The target is a peptidase A1 domain-containing protein from Mesangiospermae.

Target sequence: MRYTPLSITRQGEYFVQVTQILVEQKAAPLDTSLLRRSQSGFGGTMISTTTPYTVLEHSIYQAFTRLFTSQLSVKQQVRPVAPFSVCYNSRNFSYPHPIGPAVPRIDLVFGNRNLVWSFFGANSMVQPCPGVICLAFVDGGSRPPASIVIGAHQLQEQIIQFDLARSMLGFSPSLSFSNTNCANFNSNFTRTP

Starting binder sequence: MRLFPFRVKENMVAFFRVTTPDGEIYEGTVTVDKDGNYSIEVRPGDIIEYLMSDESTVKLLRR

A model of the two together, with the target as the first chain:
Amino acid sequence: MRYTPLSITRQGEYFVQVTQILVEQKAAPLDTSLLRRSQSGFGGTMISTTTPYTVLEHSIYQAFTRLFTSQLSVKQQVRPVAPFSVCYNSRNFSYPHPIGPAVPRIDLVFGNRNLVWSFFGANSMVQPCPGVICLAFVDGGSRPPASIVIGAHQLQEQIIQFDLARSMLGFSPSLSFSNTNCANFNSNFTRTP
Amino acid sequence: MRLFPFRVKENMVAFFRVTTPDGEIYEGTVTVDKDGNYSIEVRPGDIIEYLMSDESTVKLLRR
Repeated sequence: MRYTPLSITRQGEYFVQVTQILVEQKAAPLDTSLLRRSQSGFGGTMISTTTPYTVLEHSIYQAFTRLFTSQLSVKQQVRPVAPFSVCYNSRNFSYPHPIGPAVPRIDLVFGNRNLVWSFFGANSMVQPCPGVICLAFVDGGSRPPASIVIGAHQLQEQIIQFDLARSMLGFSPSLSFSNTNCANFNSNFTRTP
Repeated sequence: MRLFPFRVKENMVAFFRVTTPDGEIYEGTVTVDKDGNYSIEVRPGDIIEYLMSDESTVKLLRR
């Protein structure tokens, strides 16, 4: 488990501090003022178990998707499938188990100790229809609830801990990396703190 | 906190476990067949664990 500071608003919204988005270890060029929560309640990073896919403020979305597509320039994009703007022919990718389609790794960098939350193809891509895979991130426009809203698709196969006693968010490595050893993990993971 | 899971794959469930400061434990699952009105009440000092995974993996954690 890795931990980052968590804050909770009076409305029950859960916030963390993301400082960078990396695609294949390259930083997306973001307006860093958007990554801070303002006094007016604008900006910052929310985590939401009820949001289907991660939502990015429009300028962040553009910078992120431009960087992502630049790492796949040899892959021909196909017609977008709403709500996604970046889609590919799924046949053009290998599917190494357990990480899913072989696409650039996406990292969220937290403000504490360069802590990184990594998302591979299984958590970063979606198949909205047969033969098509899309980047599972959504353009939130100019006024989303936060500049980044981390959504449920990205949270799959990970233990997420909301520690309200210590005001910390915890996240595990993907459980998919260990599916061949479920019996061994049961002996190690059935004892929760 | 409200847990209204979005279905991403067939047979996915959302598991939660709440541990209170006095050591009480509440746990459950939310499946595709629930209409998204499910929520849990949380208090200061609670620890909430959340996992979206397949049903067989979730069963291993509930023991």

Every structure and every effect of a mutation described here was predicted computationally rather than measured.

## Variant 1

M1→Y, F4→L, F6→A and L51→F together underperformed the starting design in silico. The binder shifted, and its first strand lost the aromatic packing on target T50, P52 and Y53, while Y1 left target Y14 and F162 for I8. On the fifth strand, F51 newly reached target C182 and F185, apparently too little compensation.

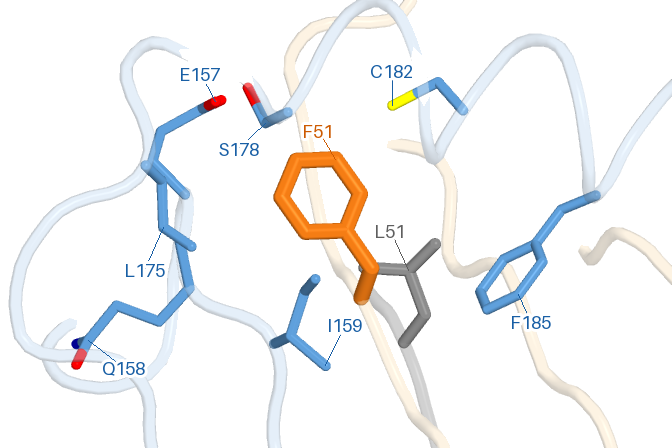
L51→F near target E157, Q158, L175 and F185, with the old side chain gray, the new one orange and target residues blue. Here and below, any dashes link polar atoms that lie close in one sampled model; the description keeps to bonds found in a majority of the models.

## Variant 2

V8→Q with L51→Q underperformed the start by a wide margin in silico, yielding no reliable pose. Binder V8 had rested against target H153 and Q156, and L51 against E157, Q158 and L175. Polar amides may be poor substitutes at these packed positions, since burying them costs hydration.

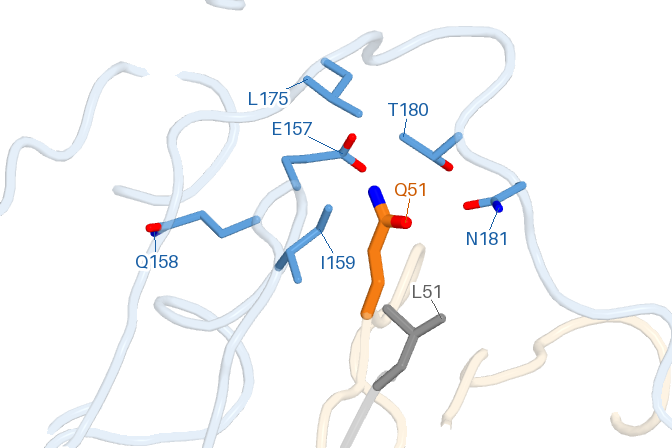
L51→Q beside target E157, Q158, I159 and L175.

## Variant 3

The combination M1→Y, F4→L, G45→V and I48→Y greatly underperformed the start in silico and could not be placed confidently. Binder I48 had paired its backbone with target F162 and packed against F162 and L164. Tyrosine may crowd that site, or valine may strain the preceding loop, but the first-strand mutations could also have contributed.

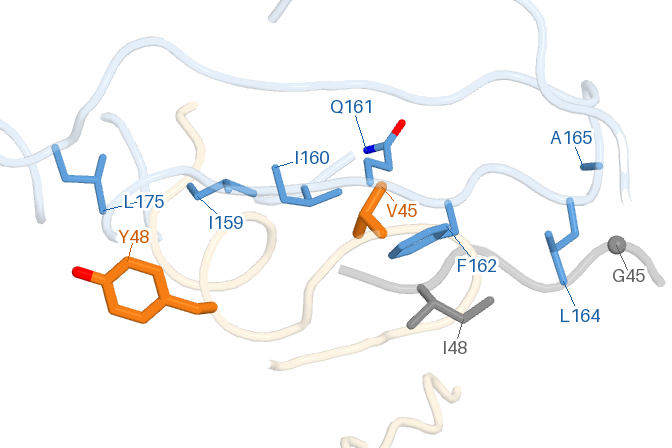
I48→Y and G45→V, overlaid on the earlier pose, near target F162, L164 and A165.

## Variant 4

In silico, R2→H, K9→R, L51→Y and S53→Q underperformed the start heavily. In a shifted pose, the binder lost hydrogen bonds from position 2 to target T49 and from position 53 to E157. H2 bonded to target Y14, R9 bonded to H153 and Y51 reached F185, so new contacts alone did not make a better design.

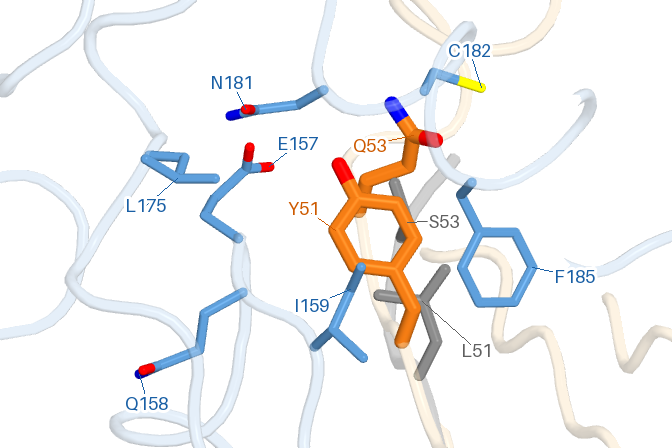
L51→Y and S53→Q near target E157, N181, C182 and F185.

## Variant 5

M12→R, Y50→L, L51→F and S56→E outperformed the start in silico, and all were carried forward in the current lead. Loop residue M12 had merely packed against target Q156; R12 hydrogen-bonded to it and formed a salt bridge with E157. The pose shifted, and binder D54 no longer sat near that same acid, so better charge matching plausibly helped, though no mutation was isolated.

Binder L50 kept the backbone bond to target I160 without the tyrosine's packing, F51 exchanged target L175 for I159 and F177, and E56 made no lasting contact.

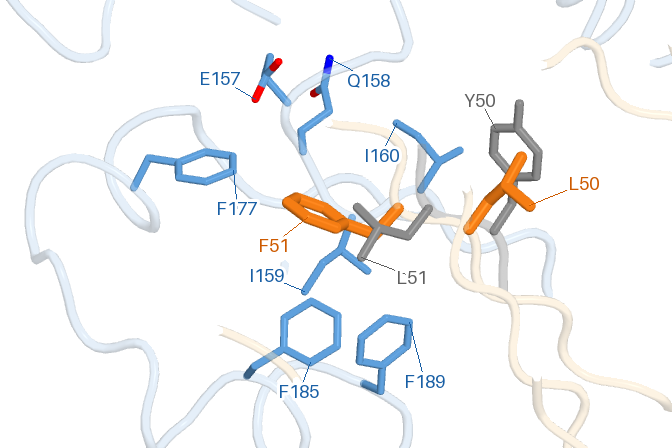
L51→F and Y50→L beside target E157, I159, I160 and F177.

## Variant 6

With D33→E, E49→L, F51→H and M52→E, the binder severely underperformed the current lead in silico and had no dependable pose. Three mutations fell on the fifth strand, where E49 had hydrogen-bonded to target Q161 and T190, and F51 and M52 had supplied nonpolar packing. Binder E52 might also repel target E157.

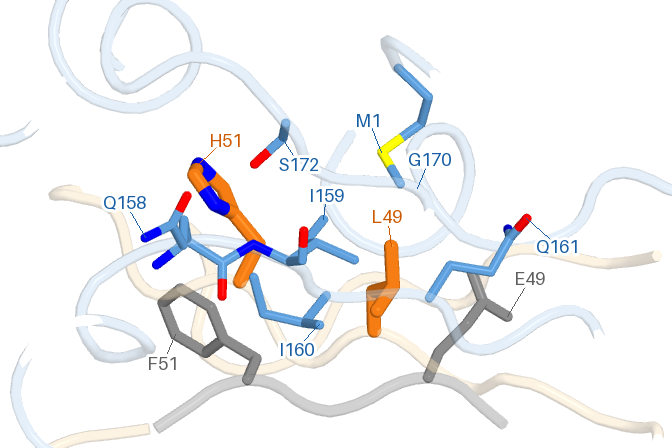
F51→H and E49→L, overlaid on the earlier pose, near target Q158, I159 and Q161.

## Variant 7

R43→E and D46→T underperformed the current lead in silico. Binder R43 had only grazed target L164, E43 made no stable contact, and T46 preserved the backbone bond to L164. The contacts do not explain this decline.

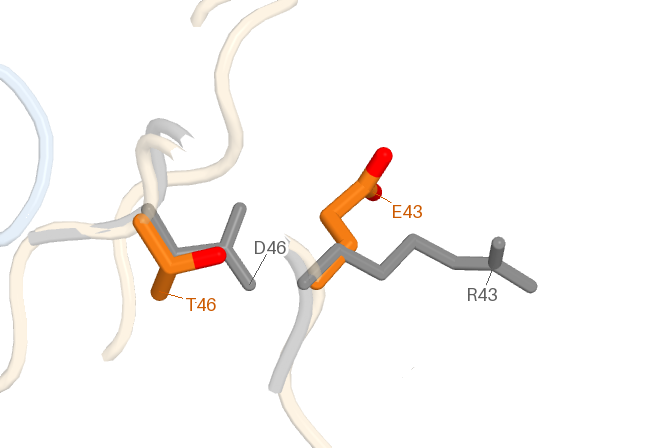
D46→T and R43→E, with the old binder overlaid on the new pose and no target residue close enough to draw.

## Variant 8

The variant carrying F6→Y and L61→G underperformed the current lead badly in silico. Glycine removed the binder helix's packing against target F177, C182 and F185, and may have destabilized the helix itself. Although Y6 reached target P52, the binder moved and F4 lost its seat on target Y14, T49 and F162.

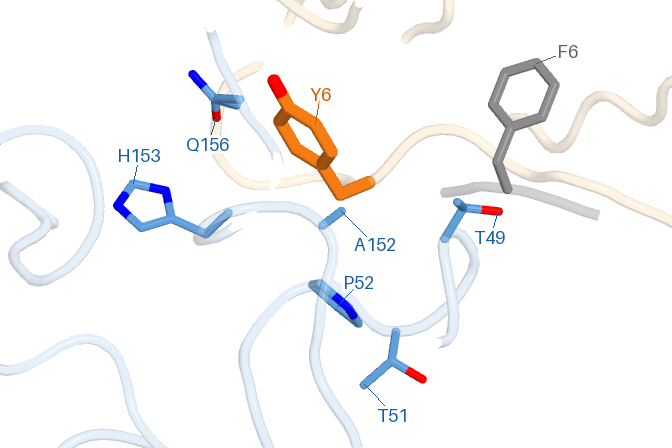
F6→Y near target T49, P52 and A152, with the old binder overlaid on the new pose.

## Variant 9

N37→S plus E49→G greatly underperformed the current lead in silico, leaving the pose uncertain. Binder N37 had leaned on target T50, and E49 on Q161, F189 and T190. Glycine offers no side chain to replace those contacts, and its flexibility could loosen the strand that pairs with the target.

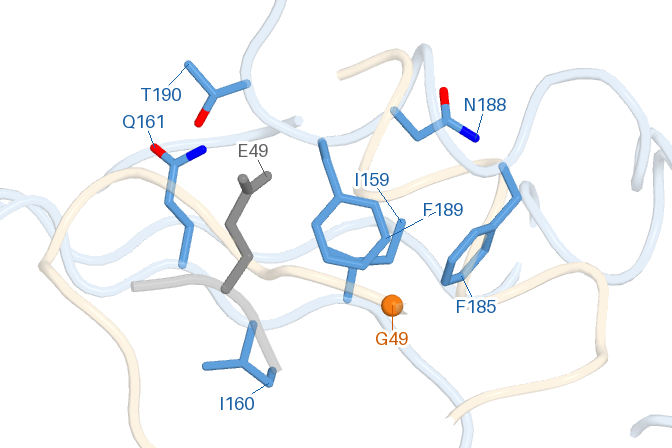
E49→G, overlaid on the earlier pose, beside target Q161, F189 and T190.

## Variant 10

In silico, K9→R with M52→Y underperformed the current lead. Binder K9 had hydrogen-bonded to target Y53 and touched H153, whereas R9 held neither despite its equal charge. Y52 kept the backbone bond to target E157 but lost L155, and the shifted pose cost binder F4 its packing as M1 took over target Y14 and F162.

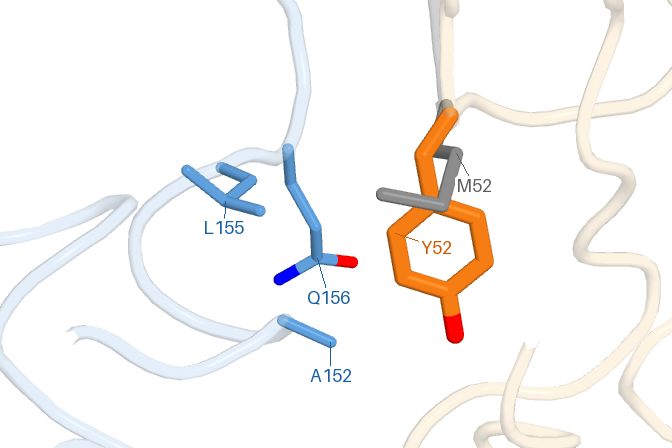
M52→Y beside target A152, L155 and Q156.

## Variant 11

F15→Y, G45→D, F51→L and S53→A jointly underperformed the current lead in silico. Binder Y15 moved from target F189 to F177, D45 met A165, and L51 gave up E157 and I159 while gaining S174. Alanine lacks the hydroxyl with which S53 could bond to target E157, a plausible cost among several.

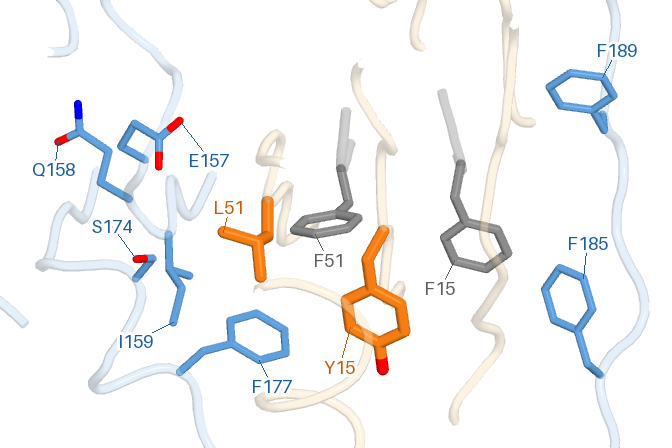
F51→L and F15→Y near target I159, S174, F177 and F189.

## Variant 12

Combining R17→N, E49→K, L50→E and M52→G gave a variant that underperformed the current lead by far in silico. No credible pose emerged. Binder R17 had lain against target F189, while L50 and M52 had paired with the backbone of target I160 and E157. A charge reversal, a new acid and a glycine probably disrupted that binder strand.

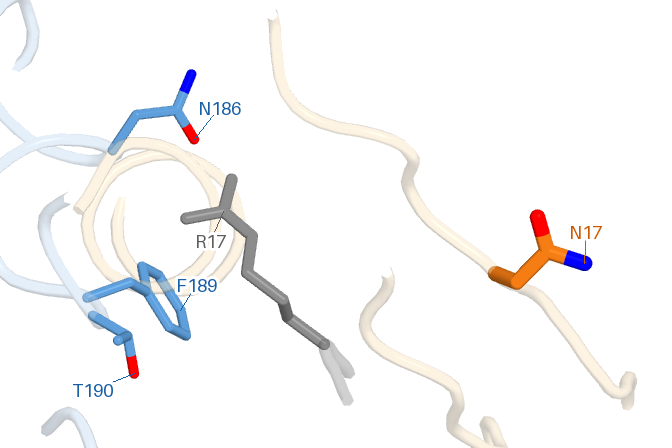
R17→N, overlaid on the earlier pose, near target N186, F189 and T190.

## Variant 13

R7→I, R12→K, R17→I and E49→I underperformed the current lead in silico. Binder I7 retained the arginine's contacts, and K12 kept the salt bridge to target E157 but not the hydrogen bond to Q156. In the shifted pose, I17 and I49 both lost target F189, and I49 lost the hydrogen bonds to Q161 and T190, which may explain the decline.

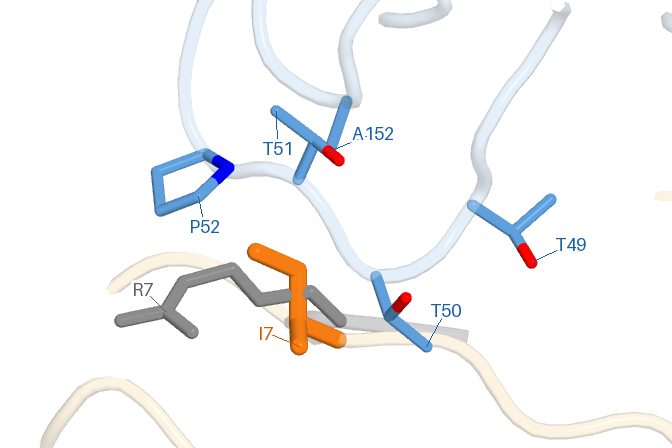
R7→I beside target T49, T50, P52 and A152.

## Variant 14

The set R17→K, V42→R, I48→V and S53→N sharply underperformed the current lead in silico, with no trustworthy placement. Valine may underfill binder I48's site against target F162 and L164, while R42 could put a charge near that nonpolar patch. The other mutations altered residues that had contacted target F189 and E157, so the cause is unresolved.

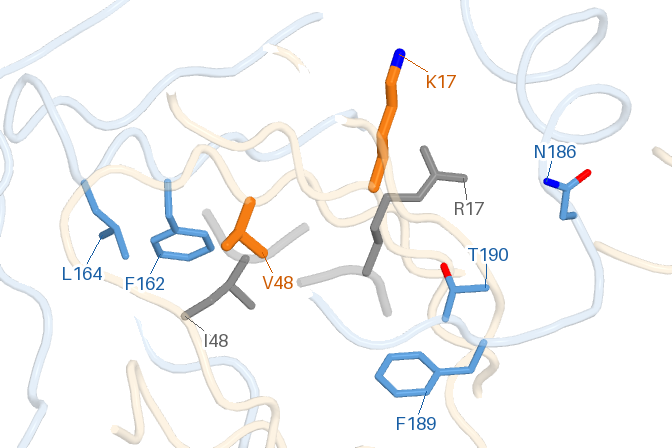
I48→V and R17→K near target F162, L164 and F189.

## Variant 15

In silico, P5→K, R12→D, E49→P and L61→F greatly underperformed the current lead, and the pose was undetermined. Aspartate would put an acid where binder R12 had paired with target E157, and proline suits a strand poorly. Binder P5's contacts with target T49 and T50, and L61's hydrophobic packing, were also at risk.

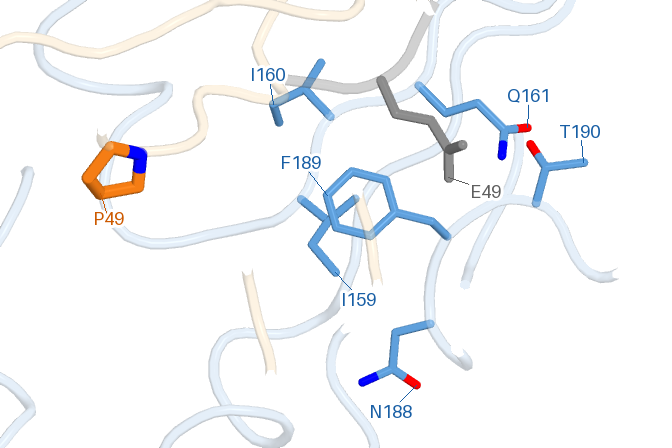
E49→P, overlaid on the earlier pose, near target I160, Q161 and F189.

## Variant 16

D46→S with F51→V outperformed the current lead in silico and replaced it. Binder S46 kept the backbone bond to target L164. V51 held target I159 and gained F189 while releasing E157, Q158 and F177, and binder T57 settled against target L175. A small, β-branched side chain may suit this strand and leave the helix room, though either mutation could account for the gain.

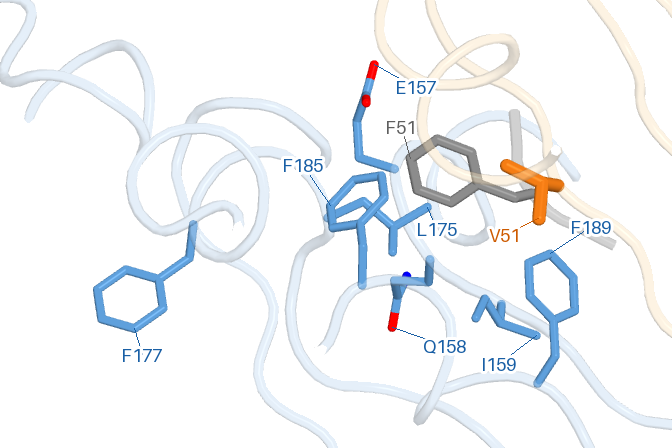
F51→V near target I159, L175, F177 and F189.

## Variant 17

F4→I, R7→K, I25→W and R63→M underperformed the new lead in silico. Binder I4 lost target T49, and K7 kept its backbone bond to T49 but stopped packing against T50, P52 and A152. W25 only brushed target T192, and M63's new backbone bond to N186 apparently did not offset the looser first strand.

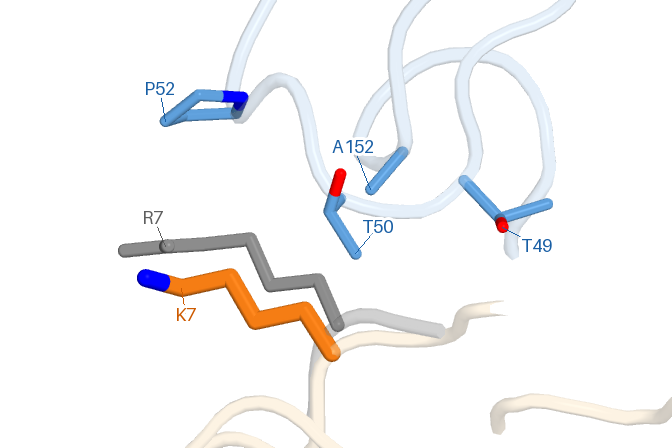
R7→K beside target T49, T50, P52 and A152.

## What the predictions favor

The best design was variant 16, which far outperformed the start in silico with M12→R, D46→S, Y50→L, L51→V and S56→E.

Final binder sequence: MRLFPFRVKENRVAFFRVTTPDGEIYEGTVTVDKDGNYSIEVRPGSIIELVMSDEETVKLLRR

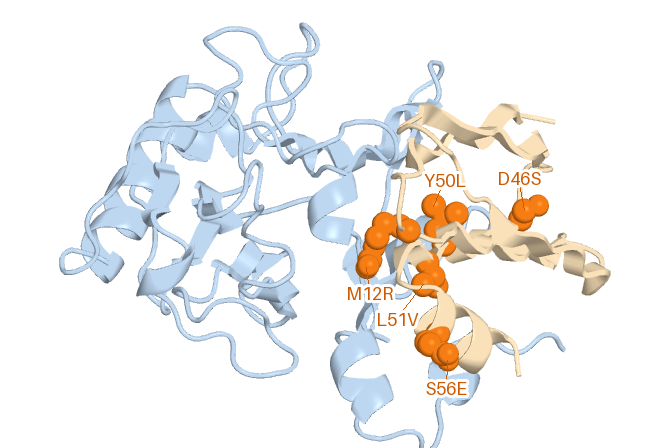
The final complex, with the target pale blue, the binder pale orange and side chains that differ from the start as orange spheres.

The predictions favor a binder whose positions 46, 48, 50 and 52 pair backbone to backbone with target L164, F162, I160 and E157. Along that stretch they favor isoleucine at 48, glutamate at 49 against target Q161 and F189, methionine at 52, and a nonpolar residue at 51, with valine in the best design. Target E157 appears best served by a positive arginine at binder position 12 and a small hydrogen-bonding serine at 53.

Flanking support came from binder F4, P5 and R7 around target T49 and T50, F15 and R17 against F189, and T57 and L61 against L175. The predictions discourage glycine or proline in the fifth strand, polar groups at 51, acids near target E157, and trimming the flanking side chains. Every variant that replaced binder E49 underperformed, but since mutations always came in groups, each single-position preference remains an inference.